# Substitutions in an antibody Fv against a bacterial DUF6794 protein

The antibody covers a largely helical face of a bacterial DUF6794 domain-containing protein. A loop between helices exposes a histidine and a phenylalanine, surrounded by aliphatic side chains, amides, an arginine and several carboxylates.

Target sequence: MGTDKPQNIEEAVSIVIDAMLSDQKEHLRQIREEDLINEHFGFSLWVRNLLGHWVPPTPEGEGYNPAHPDDISGEITEMIWRRLQNED

Starting Fv: VH: EVQLVQSGAEVKKPGDSLKISCKGSGYDFTESLIGWVRQKPGKGLEWMGIIIPFDSDTRYSPSSLGQVSISVDKSISTAYLQWSSLKASDTAMYYCARRNFGQPTSPEEKYRIYWGQGTLVTVSS VL: QSVLTQPPSVSAAPGQKVTISCSGSNSNIGTAYVSWYQQLPETAPKLLIYENNKRPSGIPDRFSGSKSGTSATLGITGLQTGDEADYYCGTLDKKSRFSVFGTGTKVTVL

Folding the sequences together gives this model.
Amino acid sequence: MGTDKPQNIEEAVSIVIDAMLSDQKEHLRQIREEDLINEHFGFSLWVRNLLGHWVPPTPEGEGYNPAHPDDISGEITEMIWRRLQNED
Amino acid sequence: EVQLVQSGAEVKKPGDSLKISCKGSGYDFTESLIGWVRQKPGKGLEWMGIIIPFDSDTRYSPSSLGQVSISVDKSISTAYLQWSSLKASDTAMYYCARRNFGQPTSPEEKYRIYWGQGTLVTVSS
Amino acid sequence: QSVLTQPPSVSAAPGQKVTISCSGSNSNIGTAYVSWYQQLPETAPKLLIYENNKRPSGIPDRFSGSKSGTSATLGITGLQTGDEADYYCGTLDKKSRFSVFGTGTKVTVL
Repeated sequence: MGTDKPQNIEEAVSIVIDAMLSDQKEHLRQIREEDLINEHFGFSLWVRNLLGHWVPPTPEGEGYNPAHPDDISGEITEMIWRRLQNED
Repeated sequence: EVQLVQSGAEVKKPGDSLKISCKGSGYDFTESLIGWVRQKPGKGLEWMGIIIPFDSDTRYSPSSLGQVSISVDKSISTAYLQWSSLKASDTAMYYCARRNFGQPTSPEEKYRIYWGQGTLVTVSS
Repeated sequence: QSVLTQPPSVSAAPGQKVTISCSGSNSNIGTAYVSWYQQLPETAPKLLIYENNKRPSGIPDRFSGSKSGTSATLGITGLQTGDEADYYCGTLDKKSRFSVFGTGTKVTVL
């Protein structure tokens, strides 16, 4: 994904939403917020693979990137879940 | 209809190499998380490691790291567990296990682990 | 590495009740779903309970699960000789990003 890779997490969320099937969206929408952690080896793993282990760019002024792809995909999952709740 | 079929039982000597296999069918191999579980005689279940066939991302338990190799061949939907030099303490039943991470399923199937039938490895002098 | 602690064994007469505890931490049982597996002699493990307290189709209601804080419990009522097996809890550990099993409990019917 050379020129297509996201520059920030909001772009990453948009890429994932655009790739989701309607059945995936409906399934995710039905999960309670407190249960989203259980997607670690489910939907969140799918997200990580879709984005090629993407993490946000290294923060300005830091010599290393502290982000872990599994944590980022979990955050993206929560953000998508929240968007799907608001599509009423 | 998800099936995991493992290679047959092995009788080996210390120092031998060994590669055992787990062939999957009835599911999308690239949307799977495949793991290997060891059960030594009279003991409990222990995760040895997992592999995500999509990108071959492999993670080992501390006790298995450096002791065994996990790999996949996506073209034949098969996962492997491999030793370069077996020890008597490797005598155990080895299960492959699979879960899906991609597709919506029924609630009971969502977090379900499917198991192979097991491969008994006996290492004795 | 994280481990879920279970009693090594429990036993009771036919028809009685046994409970099996599974003790973990905030990084596993305290945050993630608990599953329970039954392993009959010489067989692969079988899913018994998922999502802390739900039964798959075909599992009788004399098997029950619960979770409180960082501990989970499997209950078996109306104990039958066919229930002699090893029982394992399992869950995700968020800190290690790895799944873990409990130490296992052998159920003996007296």

Binder residues are marked HC (heavy chain) or LC (light chain), and unmarked residues belong to the target. Numbering runs sequentially along each chain rather than by an antibody scheme. All structures and binding outcomes here come from computation, not experiment. Each mutant is compared with the parent sequence, meaning the best design up to that point.

1. HC D57G/R59K changes a charged pair in CDR-H2. HC Asp57 forms a salt bridge with Arg48 and rests against His53, while HC Arg59 pairs with Desired70.

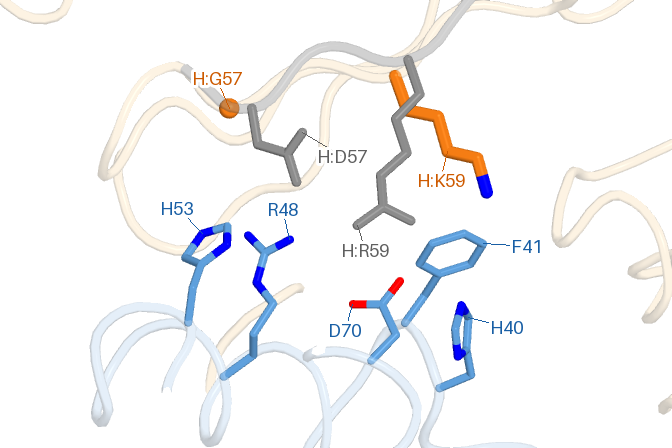
HC D57G/R59K overlaid on the parent's pose near Arg48, His53 and Asp70, with old side chains gray, new ones orange and target residues blue. Throughout, dashed lines are the polar contacts of just the one model drawn; the text follows the consensus of the predictions, so the two can differ.

2. HC D55N comes with LC R97Y. HC Asp55 pairs with Arg48 and hydrogen-bonds to His53; LC Arg97 lies along His40, His68 and Asp70 and pairs with Asp71. Like the first mutant, this one is inferior to the starting design by the score and has no reliable placement, so neither is kept. Both remove charged partners for the target, a plausible cause that cannot be assigned to one substitution.

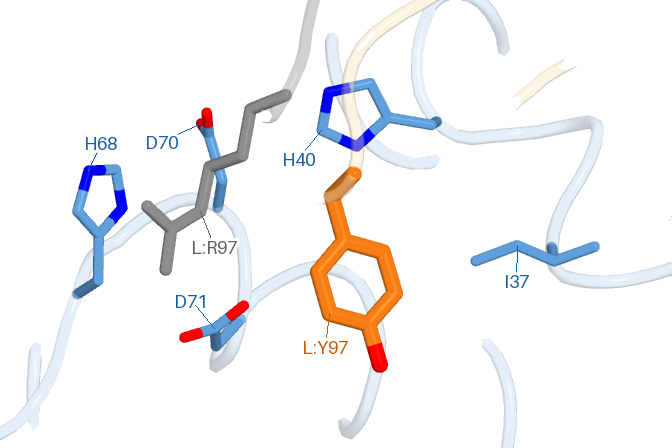
LC R97Y overlaid on the parent's pose beside His40, His68, Asp70 and Asp71.

3. HC D57N alone replaces a carboxylate that contacts Arg48 and His53. The modelled interaction gets weaker, and the parent sequence stands. The new contacts are uncertain, but asparagine keeps roughly the same shape, which suggests that the charge matters here.

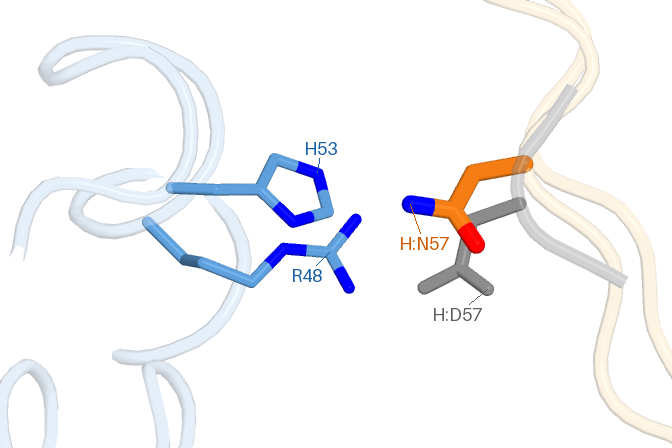
HC D57N overlaid on the parent's pose next to Arg48 and His53.

4. LC T31I alters a CDR-L1 threonine that only grazes Ile37. The mutant is expected to be a stronger binder and becomes the parent sequence. The isoleucine brushes Glu34, Ile37 and Asn38, while LC Leu92 loses contact with Phe41 and LC Arg97 with His40. These contacts do not readily explain the gain.

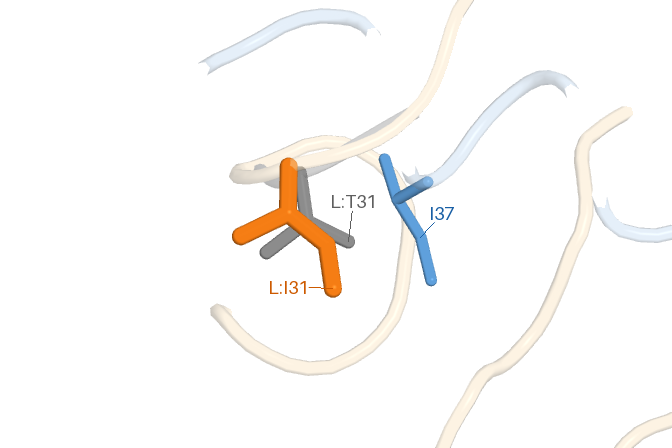
LC T31I beside Ile37.

5. HC N100G is combined with LC K94I. HC Asn100, in CDR-H3, has no persistent target contact, and LC Lys94, in CDR-L3, leans on Ile37. The modelled interaction gets much weaker, so both are dropped. No dependable complex emerges; glycine might loosen the loop, or the branched isoleucine might fit poorly.

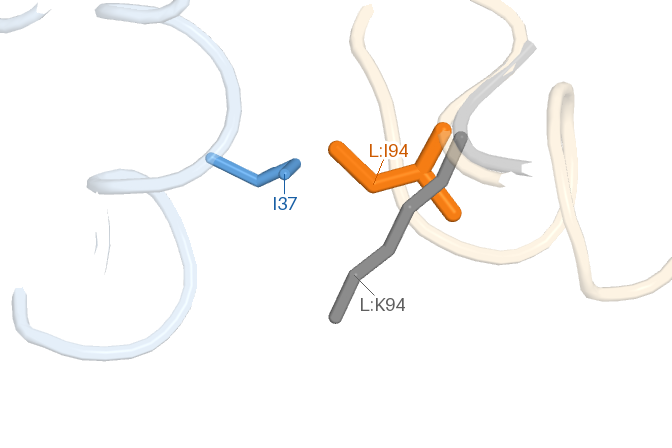
LC K94I overlaid on the parent's pose near Ile37.

6. HC Q103F/T105V changes CDR-H3. HC Gln103 sits against Asp23 and hydrogen-bonds to its backbone, whereas HC Thr105 makes no lasting contact. The mutant is superior by the score, and both substitutions are carried forward. HC Phe103 settles among Gln24, His27, Leu28, Ile31 and Phe43, with a backbone hydrogen bond to Gln24. HC Pro104 gains packing against Gln24 and His27, and HC Lys110 bonds to the Asn38 backbone. Covering this partly hydrophobic patch with a ring probably helps, although HC Val105, which just reaches His27, may also contribute.

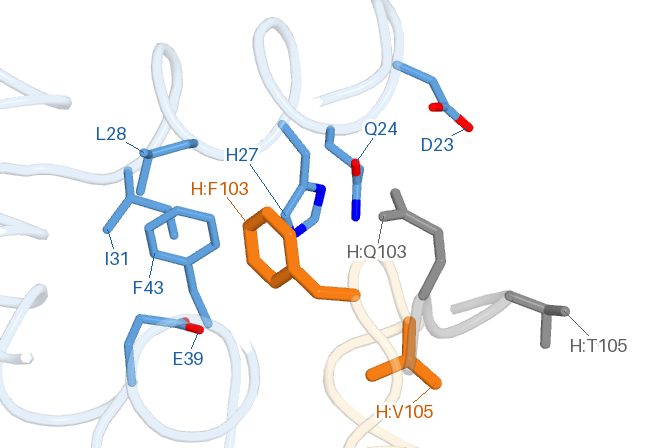
HC Q103F/T105V with Asp23, Gln24, His27, Leu28, Ile31 and Phe43.

7. HC D55P replaces an aspartate whose contact in this parent is a hydrogen bond to His53. The modelled interaction is essentially unchanged, and the parent sequence stays. Proline packs against His53, HC Phe101 gains Trp46, and HC Phe54 loses Asn49. The exchanges may cancel, and the carboxylate appears dispensable in this background.

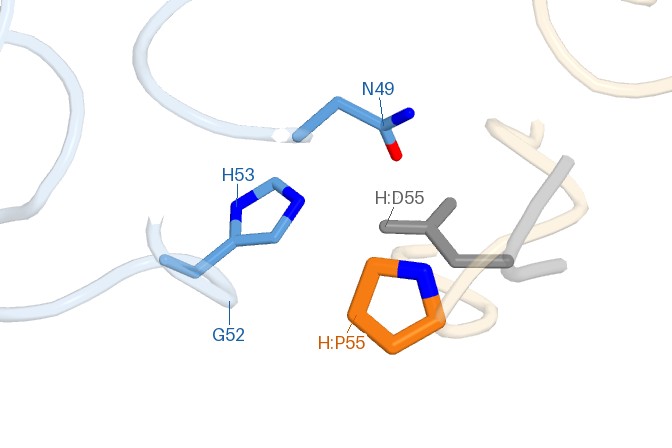
HC D55P near Asn49, Gly52 and His53.

8. LC R97N shortens the CDR-L3 arginine that lies against His68 and Asp70 and pairs with Asp71. A much weaker binder is expected, and the arginine is retained. Asparagine touches only His40. Since this substitution stands alone, it argues that the acidic patch needs a long, positively charged partner.

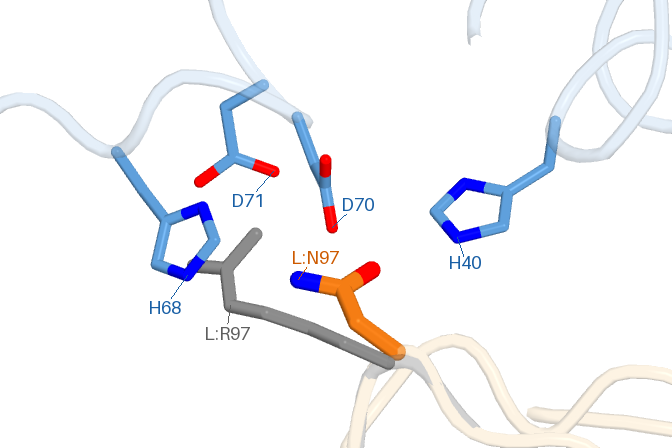
LC R97N with His40, His68, Asp70 and Asp71.

9. HC F103R with LC R97L replaces both the ring beside Leu28, Ile31 and Phe43 and the arginine paired with Asp71. The mutant is far inferior by the score and is set aside. Its placement is uncertain, but the chemistry looks mismatched twice, offering a charge to hydrophobic residues and a hydrocarbon to carboxylates.

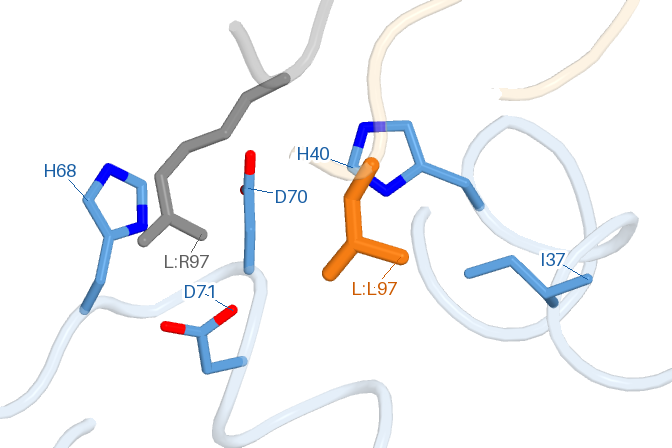
LC R97L overlaid on the parent's pose near His68, Asp70 and Asp71.

10. HC I34F enlarges a CDR-H1 residue with no regular target contact. Predicted binding is about the same, so the parent sequence is kept. The phenylalanine does not engage the target either, which probably explains the indifference.

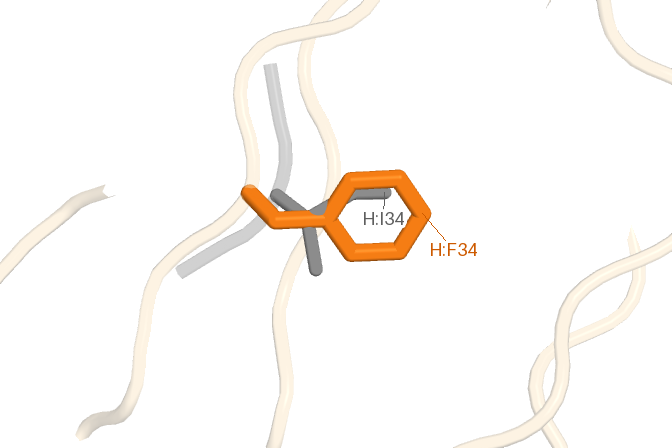
HC I34F, with no target residue near enough to draw.

11. HC F54H/F103P accompanies LC Y33R. HC Phe54 touches Asn49, HC Phe103 covers the patch around Leu28, and LC Tyr33 packs and hydrogen-bonds with Asp35 and Asn38. The modelled interaction gets far weaker, and none is kept. HC His54 scarcely reaches Asn49, and HC Pro103 touches only Gln24 and Trp46, without the backbone hydrogen bond. LC Arg33 holds Asn38 and pairs with Asp35, but approaches the target's Arg32. Lost aromatic packing and charge repulsion could both contribute.

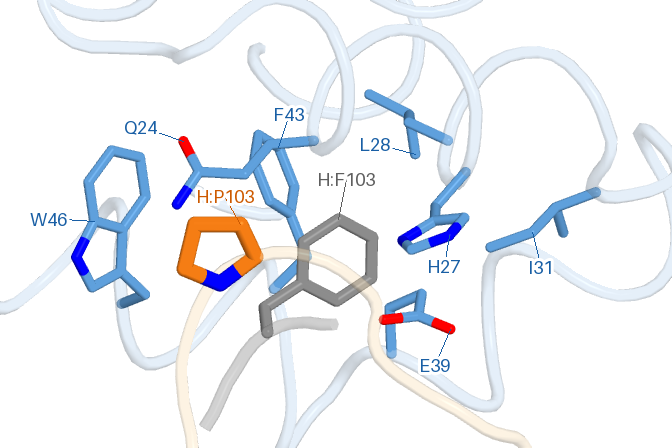
HC F103P with Gln24, His27, Leu28, Ile31, Phe43 and Trp46.

12. LC A32N changes a CDR-L1 alanine in glancing contact with Ile37 and Asn38. This mutant is expected to be a far weaker binder and is discarded. There is no trustworthy structure to explain why, though a larger polar side chain may simply lack room.

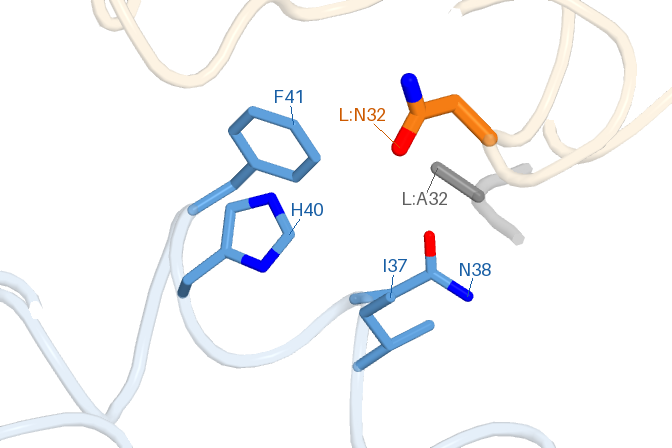
LC A32N near Ile37, Asn38, His40 and Phe41.

13. HC P104F replaces the CDR-H3 proline resting on Gln24 and His27. By the score the mutant is inferior, so proline stays. The new ring contacts Asp23 and Gln24, but HC Phe103 loses Leu28 and its hydrogen bond to Gln24, and HC Lys110 loses its bond to Asn38. Proline probably holds the loop in a shape that seats these residues.

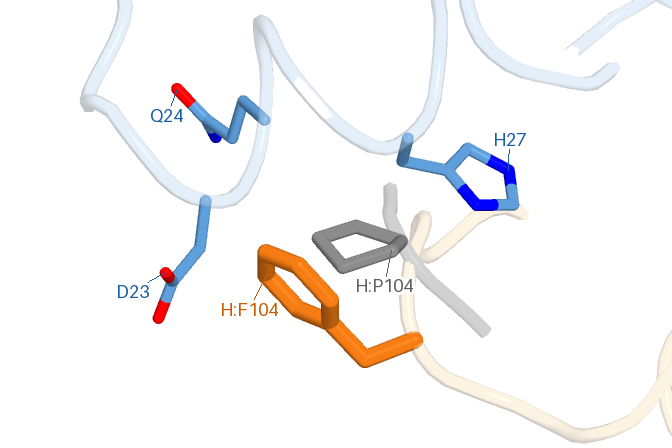
HC P104F beside Asp23, Gln24 and His27.

14. HC F101T is joined by LC P56L/L92F. HC Phe101 contacts Leu45, LC Pro56 in CDR-L2 has no stable contact, and LC Leu92 lies against Ile37 and His40. The modelled interaction gets stronger, and all three enter the parent sequence. LC Phe92 keeps both neighbours and adds Phe41, HC Thr101 still touches Leu45, and LC Leu56 remains unengaged. HC Pro104 also gains Asp23. Aromatic packing against Phe41 is an attractive explanation, but no mutant isolates it.

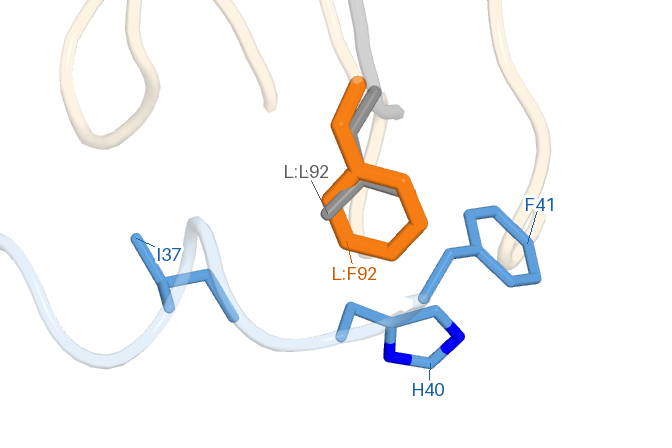
LC L92F with Ile37, His40 and Phe41.

15. HC I50K is paired with LC R97Y. HC Ile50, in CDR-H2, rests on Phe41; LC Arg97 hydrogen-bonds to His68, touches Asp70 and pairs with Asp71. The result is far inferior by the score, leaving the parent sequence in place. The Fv shifts, HC Lys50 pairs with Asp70 instead of covering Phe41, and HC Leu33 also leaves that ring. LC Tyr97 touches His40, Asp70 and Asp71 but cannot form a salt bridge. The new ion pair apparently does not repay these losses.

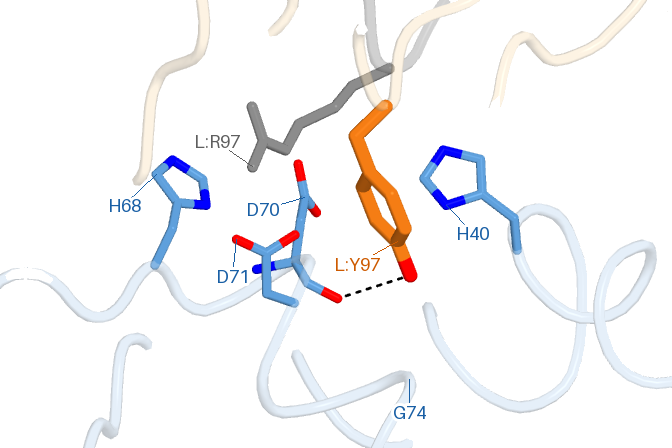
LC R97Y among His40, His68, Asp70 and Asp71.

The best design overall is mutant 14, which carries HC F101T/Q103F/T105V and LC T31I/P56L/L92F. It is expected to be a much stronger binder than the starting Fv, and its interface is predicted with confidence.

Final Fv: VH: EVQLVQSGAEVKKPGDSLKISCKGSGYDFTESLIGWVRQKPGKGLEWMGIIIPFDSDTRYSPSSLGQVSISVDKSISTAYLQWSSLKASDTAMYYCARRNTGFPVSPEEKYRIYWGQGTLVTVSS VL: QSVLTQPPSVSAAPGQKVTISCSGSNSNIGIAYVSWYQQLPETAPKLLIYENNKRLSGIPDRFSGSKSGTSATLGITGLQTGDEADYYCGTFDKKSRFSVFGTGTKVTVL

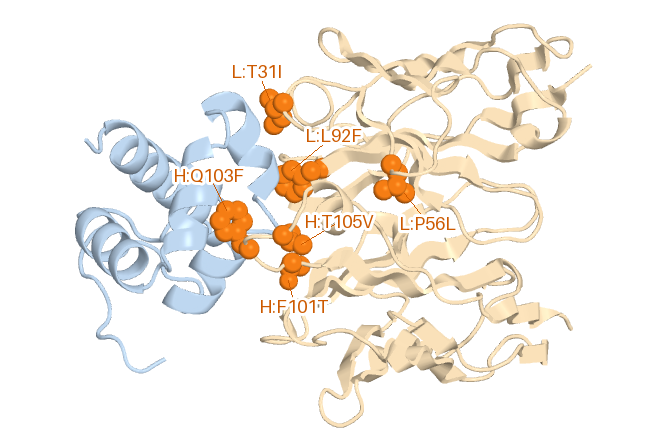
The final complex, with the target pale blue, the binder pale orange and side chains that differ from the start as orange spheres.

The predictions favor an aromatic ring at HC 103 against Leu28, Ile31 and Phe43, supported by proline at HC 104, and arginine at LC 97 reaching Asp71. They also favor hydrophobic cover for Phe41 from HC Leu33, HC Ile50 and LC Phe92, and tyrosine at LC 33 against Asp35 and Asn38, although the evidence for these and for HC 103 comes from combined substitutions. Single substitutions support isoleucine at LC 31, alanine at LC 32 and, at least in the starting background, aspartate at HC 57. HC 34 and HC 55 each tolerate a change without benefit. The changes to avoid, by these predictions, are neutralizing LC 97, crowding LC 32, putting a bulky ring at HC 104 and pointing charges at the hydrophobic patches.